Mutating a minibinder against a pyridoxamine 5'-phosphate oxidase family protein

The target is a pyridoxamine 5'-phosphate oxidase family protein from Bacillota.

Target sequence: MSVLKEAEAYIAETKRVILATVTPEGGPALRTLGGFASDGLTVYLSTSKISGKVEQLEHNPQATLLFQHEGQELPRFRNVTLTGTVSKVCSKCGAEYEKAVALLSAKSPRFKERAEKGELEGNVILKLEPRKVKLLDLSKGLTGEEVVLRPAETFK

Starting binder: HGELLRVEVRVLPGLYKAIVYYRVNGREISYEDEFDDFDAEVYFEVILMGMGLAEEVDINIDGEVVRVKKSDPIEEAVQRLLKVLYSK

Structure prediction before any mutation:
């Protein structure tokens, strides 16, 4: 299985993700999130419009996501890091927004409930498109494998 | 020893604010935090799994107190917390 295919599978099974953002002062900010869902290596996040992370991403859209499963034994330990740019999913554009809502609803009963009741007005859906993927797998060595991705194409 | 003492949660429009109190090496410290609705389950899991719990921890959600005992299964404690949080 390729590094990218392994990373996709690992992300899909992850309950918690750490999002790293850059503050307006240029320092790091981190938090643990549960409100996310993936489509391949693309990650959708749902969050409050007034949250600190949204303000930070509006100033600087660069971000890193760290996916790490709980309870791993050290000899088989794995994690995945995605680094790239975050953008807002346009709610008026239809197809991508509807896909993101479906993915988030499938993963989160709370999100599904709120979406079905039309209670998402105060929230934004964010999208991270990775430019770099790192898979650490200690069963294969002490150094992770990095793949640099081409920028996402925005045609059609 | 590090242990969680109590948490104060304020419910705001579209967001939750928390003050988390810990005892570390005999000293009580606190920090402020925020989380939103879709991260609440993970948030409570993280703070309850931290350095451990005092024998009883009061988690006050806008005046409604959920008492979590050190012996409580974390999953059950989180579900009790979410029930209160989502009722707001």
């Amino acid at each position: 299985m390729s590094v990218l295919k392994e990373a996709e599978a690992y992300i899909a099974e992850t309950k918690r993700v750490i999002l790293a953002t850059v503050t307006p002062e240029g320092g790091p900010a981190l938090r643990t999130l549960g409100g996310f869902a993936s489509d391949g290596l693309t990650v959708y996040l749902s969050t409050s419009k007034i949250s600190g992370k949204v303000e930070q991403l509006e100033h600087n859209p660069q971000a890193t996501l760290l996916f790490q499963h709980e309870g791993q034994e050290l000899p088989r330990f794995r994690n995945v890091t995605l680094t790239g740019t975050v953008s807002k999913v346009c709610s008026k554009c239809g197809a991508e927004y509807e896909k993101a809502v479906a993915l988030l609803s499938a993963k989160s009963p709370r999100f599904k409930e709120r979406a079905e009741k039309g209670e998402l007005e105060g929230n934004v859906i964010l999208k991270l498109e990775p430019r770099k993927v790192k898979l650490l797998d200690l069963s294969k060595g002490l150094t992770g494998e990095e793949v640099v991705l081409r920028p996402a194409e925005t045609f059609k | 020893h590090g242990e969680l003492l109590r948490v104060e949660v304020r419910v705001l429009p579209g967001l939750y604010k928390a003050i988390v109190y810990y005892r570390v090496n005999g000293r009580e410290i606190s920090y402020e935090d925020e989380f939103d609705d879709f991260d609440a389950e993970v948030y409570f899991e993280v703070i309850l799994m931290g350095m451990g719990l005092a024998e009883e921890v009061d988690i006050n959600i806008d005046g409604e107190v959920v008492r979590v005992k050190k012996s409580d299964p974390i999953e059950e404690a989180v579900q009790r917390l979410l029930k209160v949080l989502y009722s707001k």

All structures and binding effects here come from computer prediction, not from laboratory measurement.

1. Q: The mutations are Glu45→Gln + Tyr86→Leu. The binder's Glu45 forms salt bridges with target Lys15 and Arg16, while Tyr86 rests against target Arg110. Is the variant predicted to at least match the starting design? A: No, it falls far short. Gln45 hydrogen-bonds to Arg16 and Leu86 still meets Arg110, but binder Asp37 and Phe38 no longer pack against that arginine. Either mutation could be responsible.

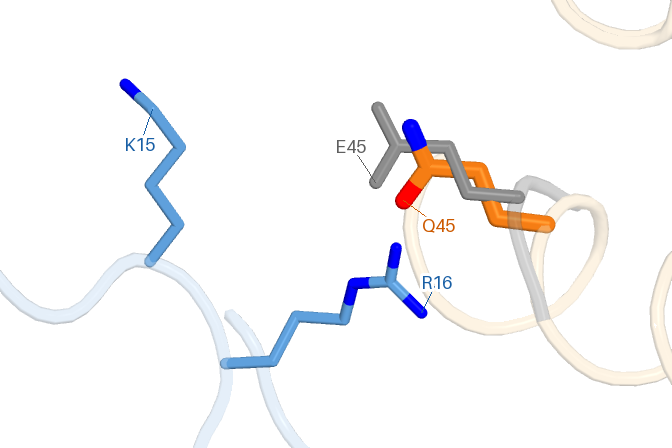
Glu45→Gln beside Lys15 and Arg16, with the old side chain in gray, the new one in orange and target residues in blue. These views use one predicted model apiece and draw its polar contacts as dashes; some don't hold up in repeat predictions, and the text doesn't count them.

2. Q: Binder Leu15 lies against target Ile50 and Ser51, and Asp39 touches target Leu33 and hydrogen-bonds to the backbone of Gly34 and Gly35. True or false: Leu15→Ser + Asp39→Thr weakens predicted binding. A: True, by a wide margin. Both new residues only graze the target, and the binder shifts, losing hydrogen bonds from its Gly14, Glu34 and Asp36. The two mutations' effects cannot be separated.

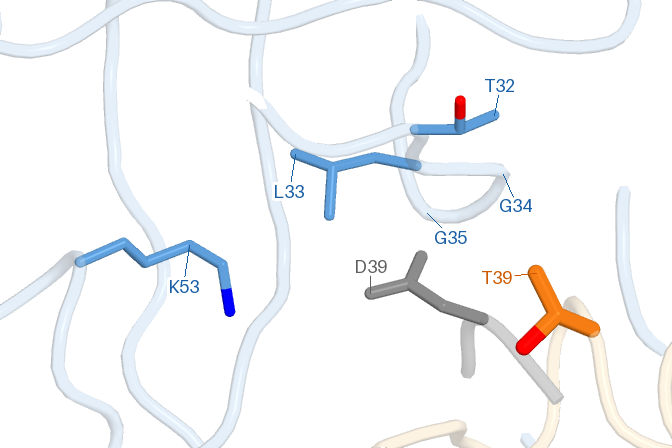
Asp39→Thr with target Thr32, Leu33, Gly34, Gly35 and Lys53.

3. Q: Glu45→Lys changes the binder helix residue paired with target Lys15 and Arg16. Does it help predicted binding, or is it a liability? A: It is a severe liability, and the model cannot place the binder reliably. A positive charge facing two positive side chains probably turns attraction into repulsion.

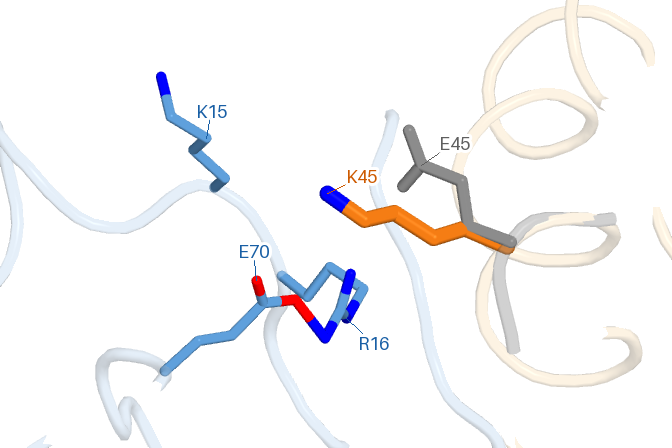
Glu45→Lys with target Lys15, Arg16 and Glu70.

4. Q: Glu34, on a binder strand, hydrogen-bonds to the backbone of target Gly52. Is Glu34→Gln expected to hold its own against the working design, still the starting sequence? A: No, it does far worse. Gln34 finds no lasting contact, and binder Glu45 loses its bridge to target Lys15. Gly52 sits in a helix, where an exposed backbone NH may prefer a charged acceptor to a neutral amide.

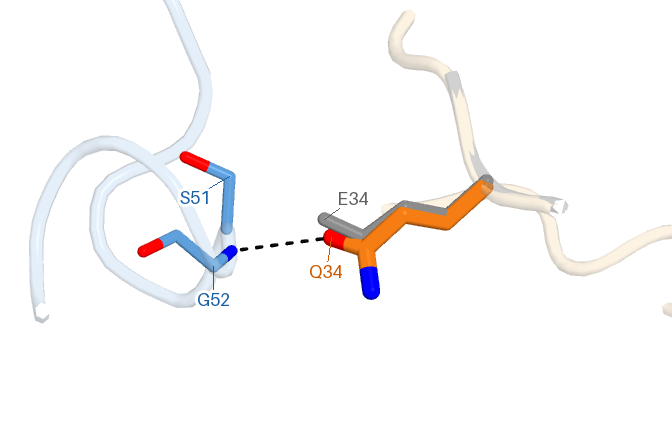
Glu34→Gln with target Ser51 and Gly52.

5. Q: Binder loop residues His1 and Pro73 have no consistent contact with the target. True or false: His1→Met + Pro73→Asp lowers predicted binding. A: False; it stays about the same. The replacements also stay clear of the target, which probably explains why. The working design is unchanged.

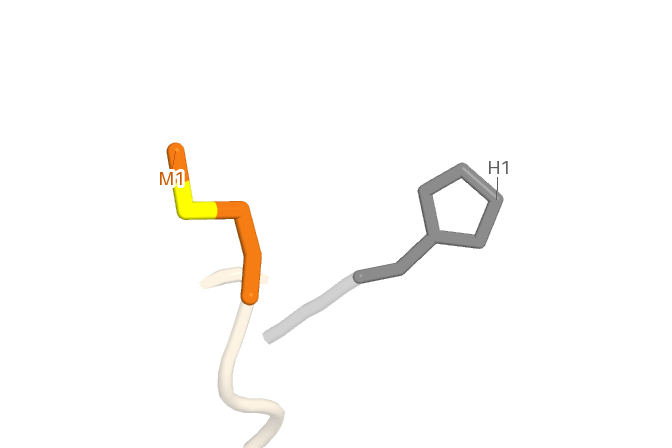
His1→Met, with no target residue near enough to draw.

6. Q: Asp37, in a binder loop, forms salt bridges with target Arg110 and Arg114. Is Asp37→Asn a predicted gain or a liability? A: A liability. Asn37 only brushes those arginines and target Asn123. Asparagine has nearly the same shape as aspartate, so the missing charge is the likely cause.

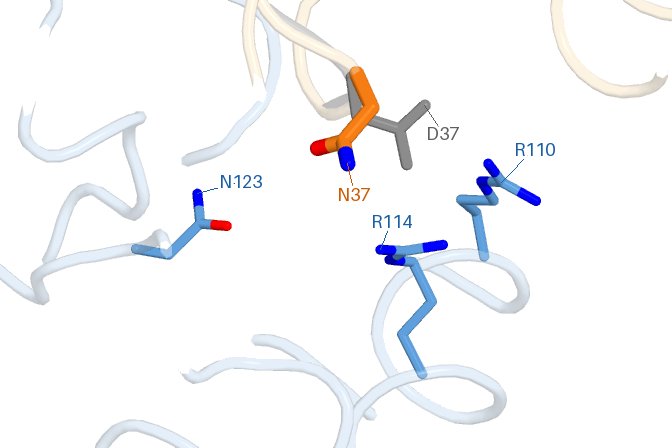
Asp37→Asn with target Arg110, Arg114 and Asn123.

7. Q: Tyr86→Pro replaces the binder helix residue leaning on target Arg110. Does predicted binding reach the working design's level? A: No, it falls short. The Pro86 backbone hydrogen-bonds to target Arg110 and Arg114, but binder Gly14 and Phe38 lose their backbone bonds to target Ser48 and Gly35. Proline may distort the helix end and unsettle the fit.

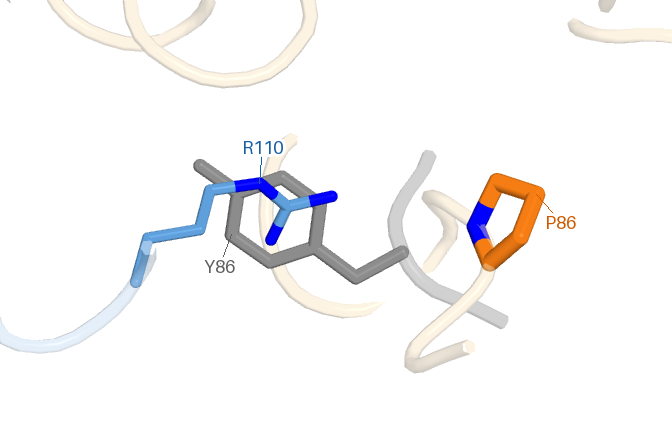
Tyr86→Pro with target Arg110.

8. Q: Binder Met49, a helical turn beyond Glu45, just skims target Arg16. True or false: with Met49→Glu, the binder is expected to bind less well. A: False; it is predicted to bind better. Glu49 gives Arg16 a second salt bridge, which apparently outweighs the bridges lost between binder Glu45 and target Lys15, and between binder Asp36 and target Lys53. This becomes the working design.

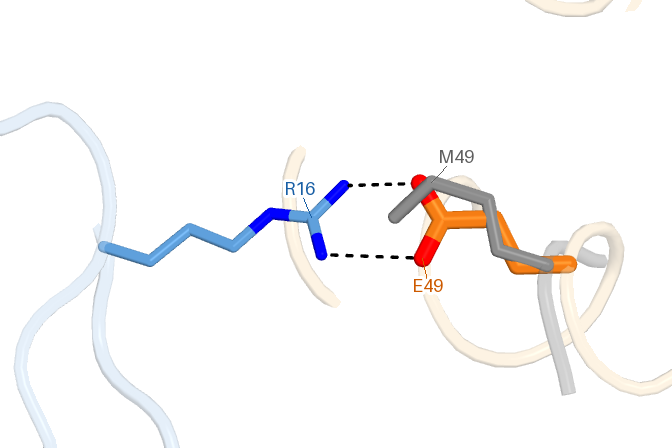
Met49→Glu with target Arg16.

9. Q: Binder Asp39 sits against target Leu33 and bonds to the backbone of Gly34 and Gly35. Does Asp39→Asn aid or hinder modelled binding? A: It aids it, and is carried forward. Asn39 keeps those contacts and adds a hydrogen bond to the backbone of target Ser46. An amide can both donate and accept, which probably suits this exposed main chain. Binder Asp36 also regains its bridge to target Lys53, though Phe38 loses its backbone bond to target Gly35.

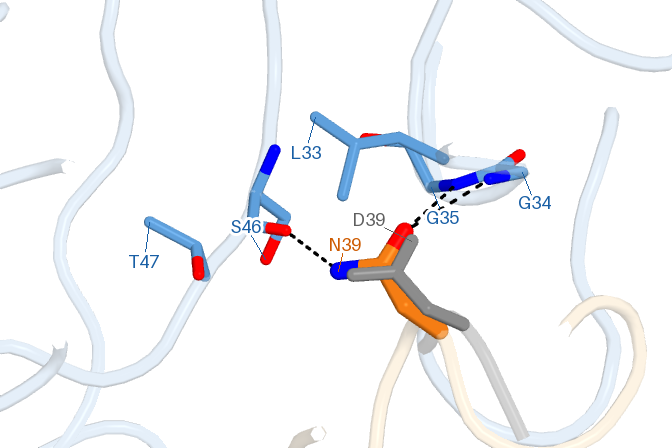
Asp39→Asn with target Leu33, Gly34, Gly35, Ser46 and Thr47.

10. Q: The binder's Phe38 nestles among target Ser46, Arg110, Phe111, Arg114, Leu120 and Asn123. Does Phe38→Gln keep up with the working design in the prediction? A: Yes, it roughly matches it. Gln38 retains the Ser46 contact and hydrogen-bonds to Asn123, while binder Asp37 settles against Arg114. These gains may offset the lost aromatic packing. With no clear advantage, Phe38 stays.

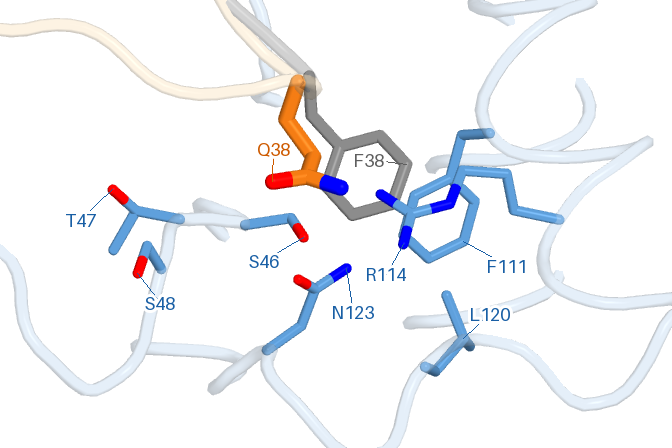
Phe38→Gln with target Ser46, Thr47, Ser48, Phe111, Arg114, Leu120 and Asn123.

11. Q: Glu34→Phe swaps out the binder side chain bonded to the backbone of target Gly52. True or false: computed binding drops. A: True, and steeply. Phe34 makes no stable contact and cannot replace the hydrogen bond. Together with the glutamine result, this suggests that the site wants a carboxylate.

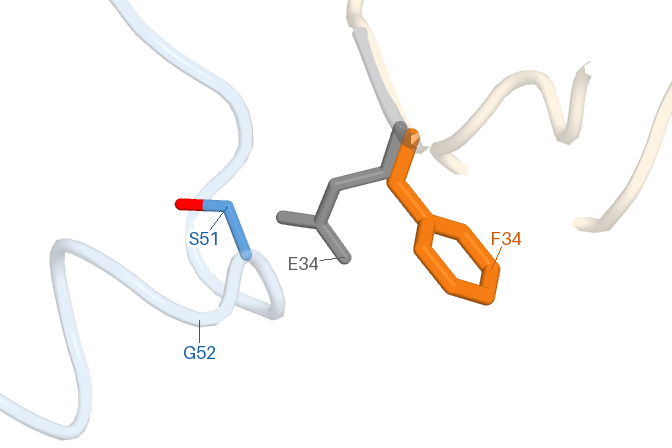
Glu34→Phe with target Ser51 and Gly52.

12. Q: In the working design, binder Leu15 rests on target Ser51. Is Leu15→Ala expected to be a benefit or a cost? A: A cost. Ala15 touches target Ile50 instead, and a lone methyl group probably covers too little of this loop.

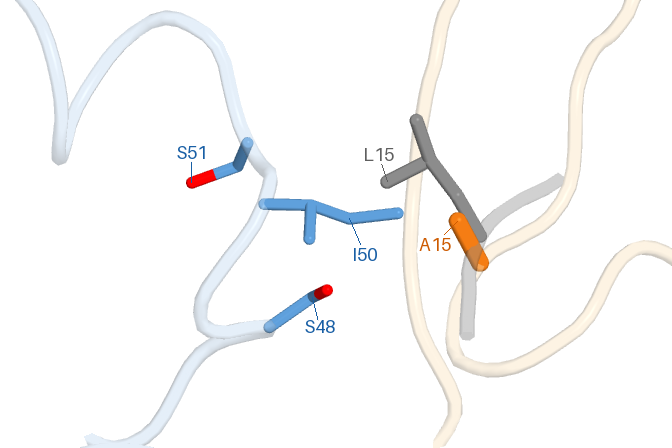
Leu15→Ala with target Ser48, Ile50 and Ser51.

13. Q: Val42, in a binder helix, fits against target Arg16, Thr32, Leu33 and Gly34. Is Val42→Gly predicted to do at least as well? A: No, it falls far behind. Gly42 loses hold of the target and the binder moves, breaking contacts at its positions 14, 15 and 34. Valine likely seats the helix, and glycine may also loosen the helix itself.

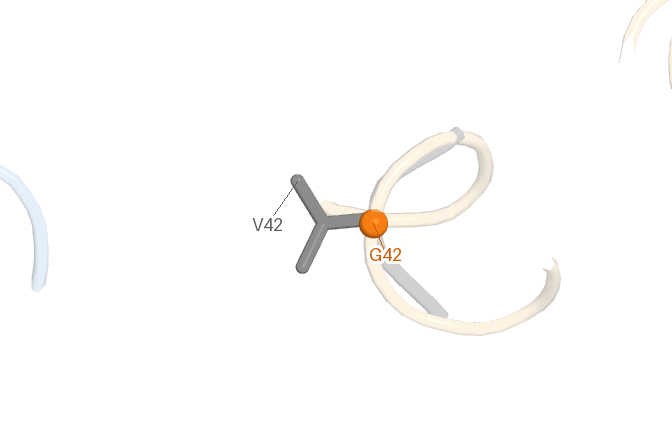
Val42→Gly, with the old binder laid onto the new pose and no target residue near enough to draw.

14. Q: Binder Val46, one turn further along, makes only glancing contact with target Arg16. True or false: Val46→Leu reduces predicted binding. A: False; it is about as good. Leu46 reaches target Thr32, but binder Glu49 ends up near the like-charged target Glu70, and the effects may cancel. Val46 is retained.

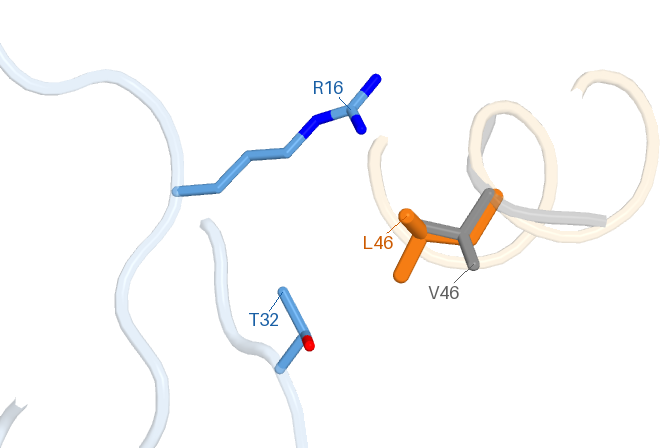
Val46→Leu with target Arg16 and Thr32.

15. Q: Binder Gly14 makes a backbone hydrogen bond to target Ser48, and Tyr86 lies along target Arg110. Does Gly14→Asn + Tyr86→Arg help or hurt in the model? A: It helps, and both join the working design. Asn14 keeps the backbone bond and adds contact with target Gly122. Arg86 packs against Arg110 despite their shared charge, as arginines sometimes do. The added contact might explain the gain, but neither mutation is tested alone.

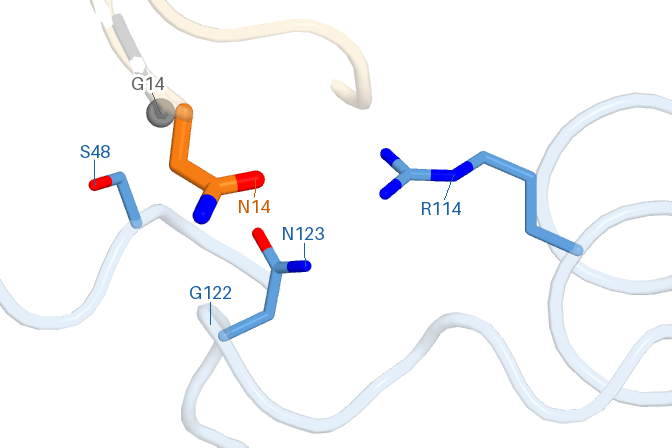
Gly14→Asn with target Ser48, Arg114, Gly122 and Asn123.

16. Q: Binder Asn39 touches target Leu33 and bonds to the backbone of Gly34, Gly35 and Ser46. Is Asn39→Trp expected to equal or beat the working design? A: No, it is far worse, and no trustworthy binding mode emerges. The indole is probably too bulky for this spot and cannot reproduce the amide's hydrogen bonds.

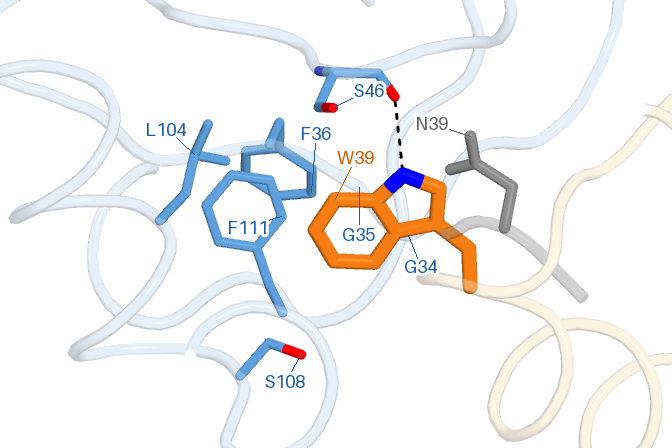
Asn39→Trp with target Gly34, Gly35, Phe36, Ser46, Leu104, Ser108 and Phe111.

17. Q: Binder Glu45 now forms a salt bridge only with target Arg16. True or false: Glu45→Gln on its own weakens predicted binding. A: False; it holds about level, and Glu45 stays. Gln45 hydrogen-bonds to Arg16, and binder Glu49 may supply enough negative charge. Step 1 had no Glu49 and also carried Tyr86→Leu, so the cause of its large drop remains open.

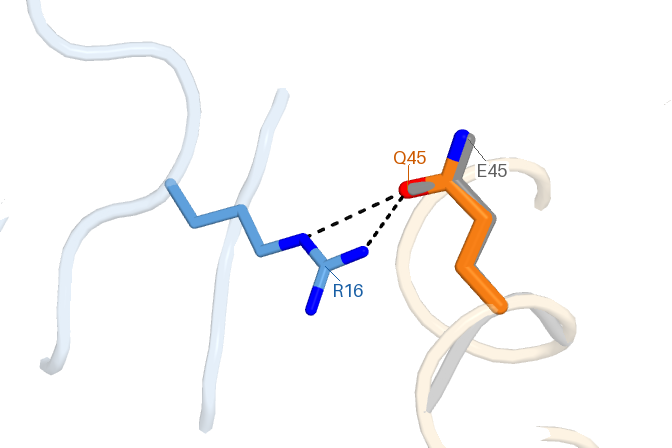
Glu45→Gln with target Arg16.

The best design carries Gly14→Asn + Asp39→Asn + Met49→Glu + Tyr86→Arg. It is predicted to bind far better than the starting binder, with a confidently modelled interface.

Final binder: HGELLRVEVRVLPNLYKAIVYYRVNGREISYEDEFDDFNAEVYFEVILEGMGLAEEVDINIDGEVVRVKKSDPIEEAVQRLLKVLRSK

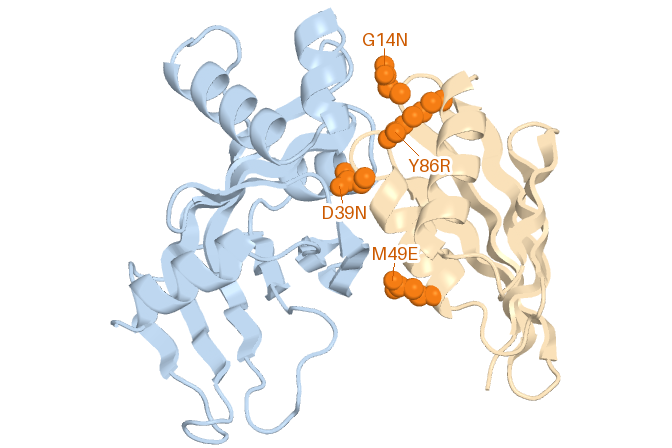
The final complex, with the target in pale blue, the binder in pale orange and the side chains that differ from the start as orange spheres.

So what does this target want? The predictions favor acidic binder residues facing its positive charges: Asp37 at Arg110 and Arg114, and Glu49 with Glu45 at Arg16. Binder Asp36 also pairs with target Lys53, though it is never varied. The target's exposed backbone appears to need well-matched partners, with binder Glu34 at Gly52 and a compact amide, Asn39, at Gly34, Gly35 and Ser46. For packing, the model prefers binder Val42 against the stretch from Thr32 to Gly34, and Leu15 against Ile50 and Ser51.

Other binder positions look more forgiving. Position 38 accepts phenylalanine or glutamine, 46 accepts valine or leucine, and 45 tolerates glutamine in the design that has Glu49. Asn14 and Arg86 are favored as a pair.

The predictions argue against removing the charge at binder positions 34 or 37, shrinking 15 or 42, and placing lysine at 45, tryptophan at 39 or proline at 86.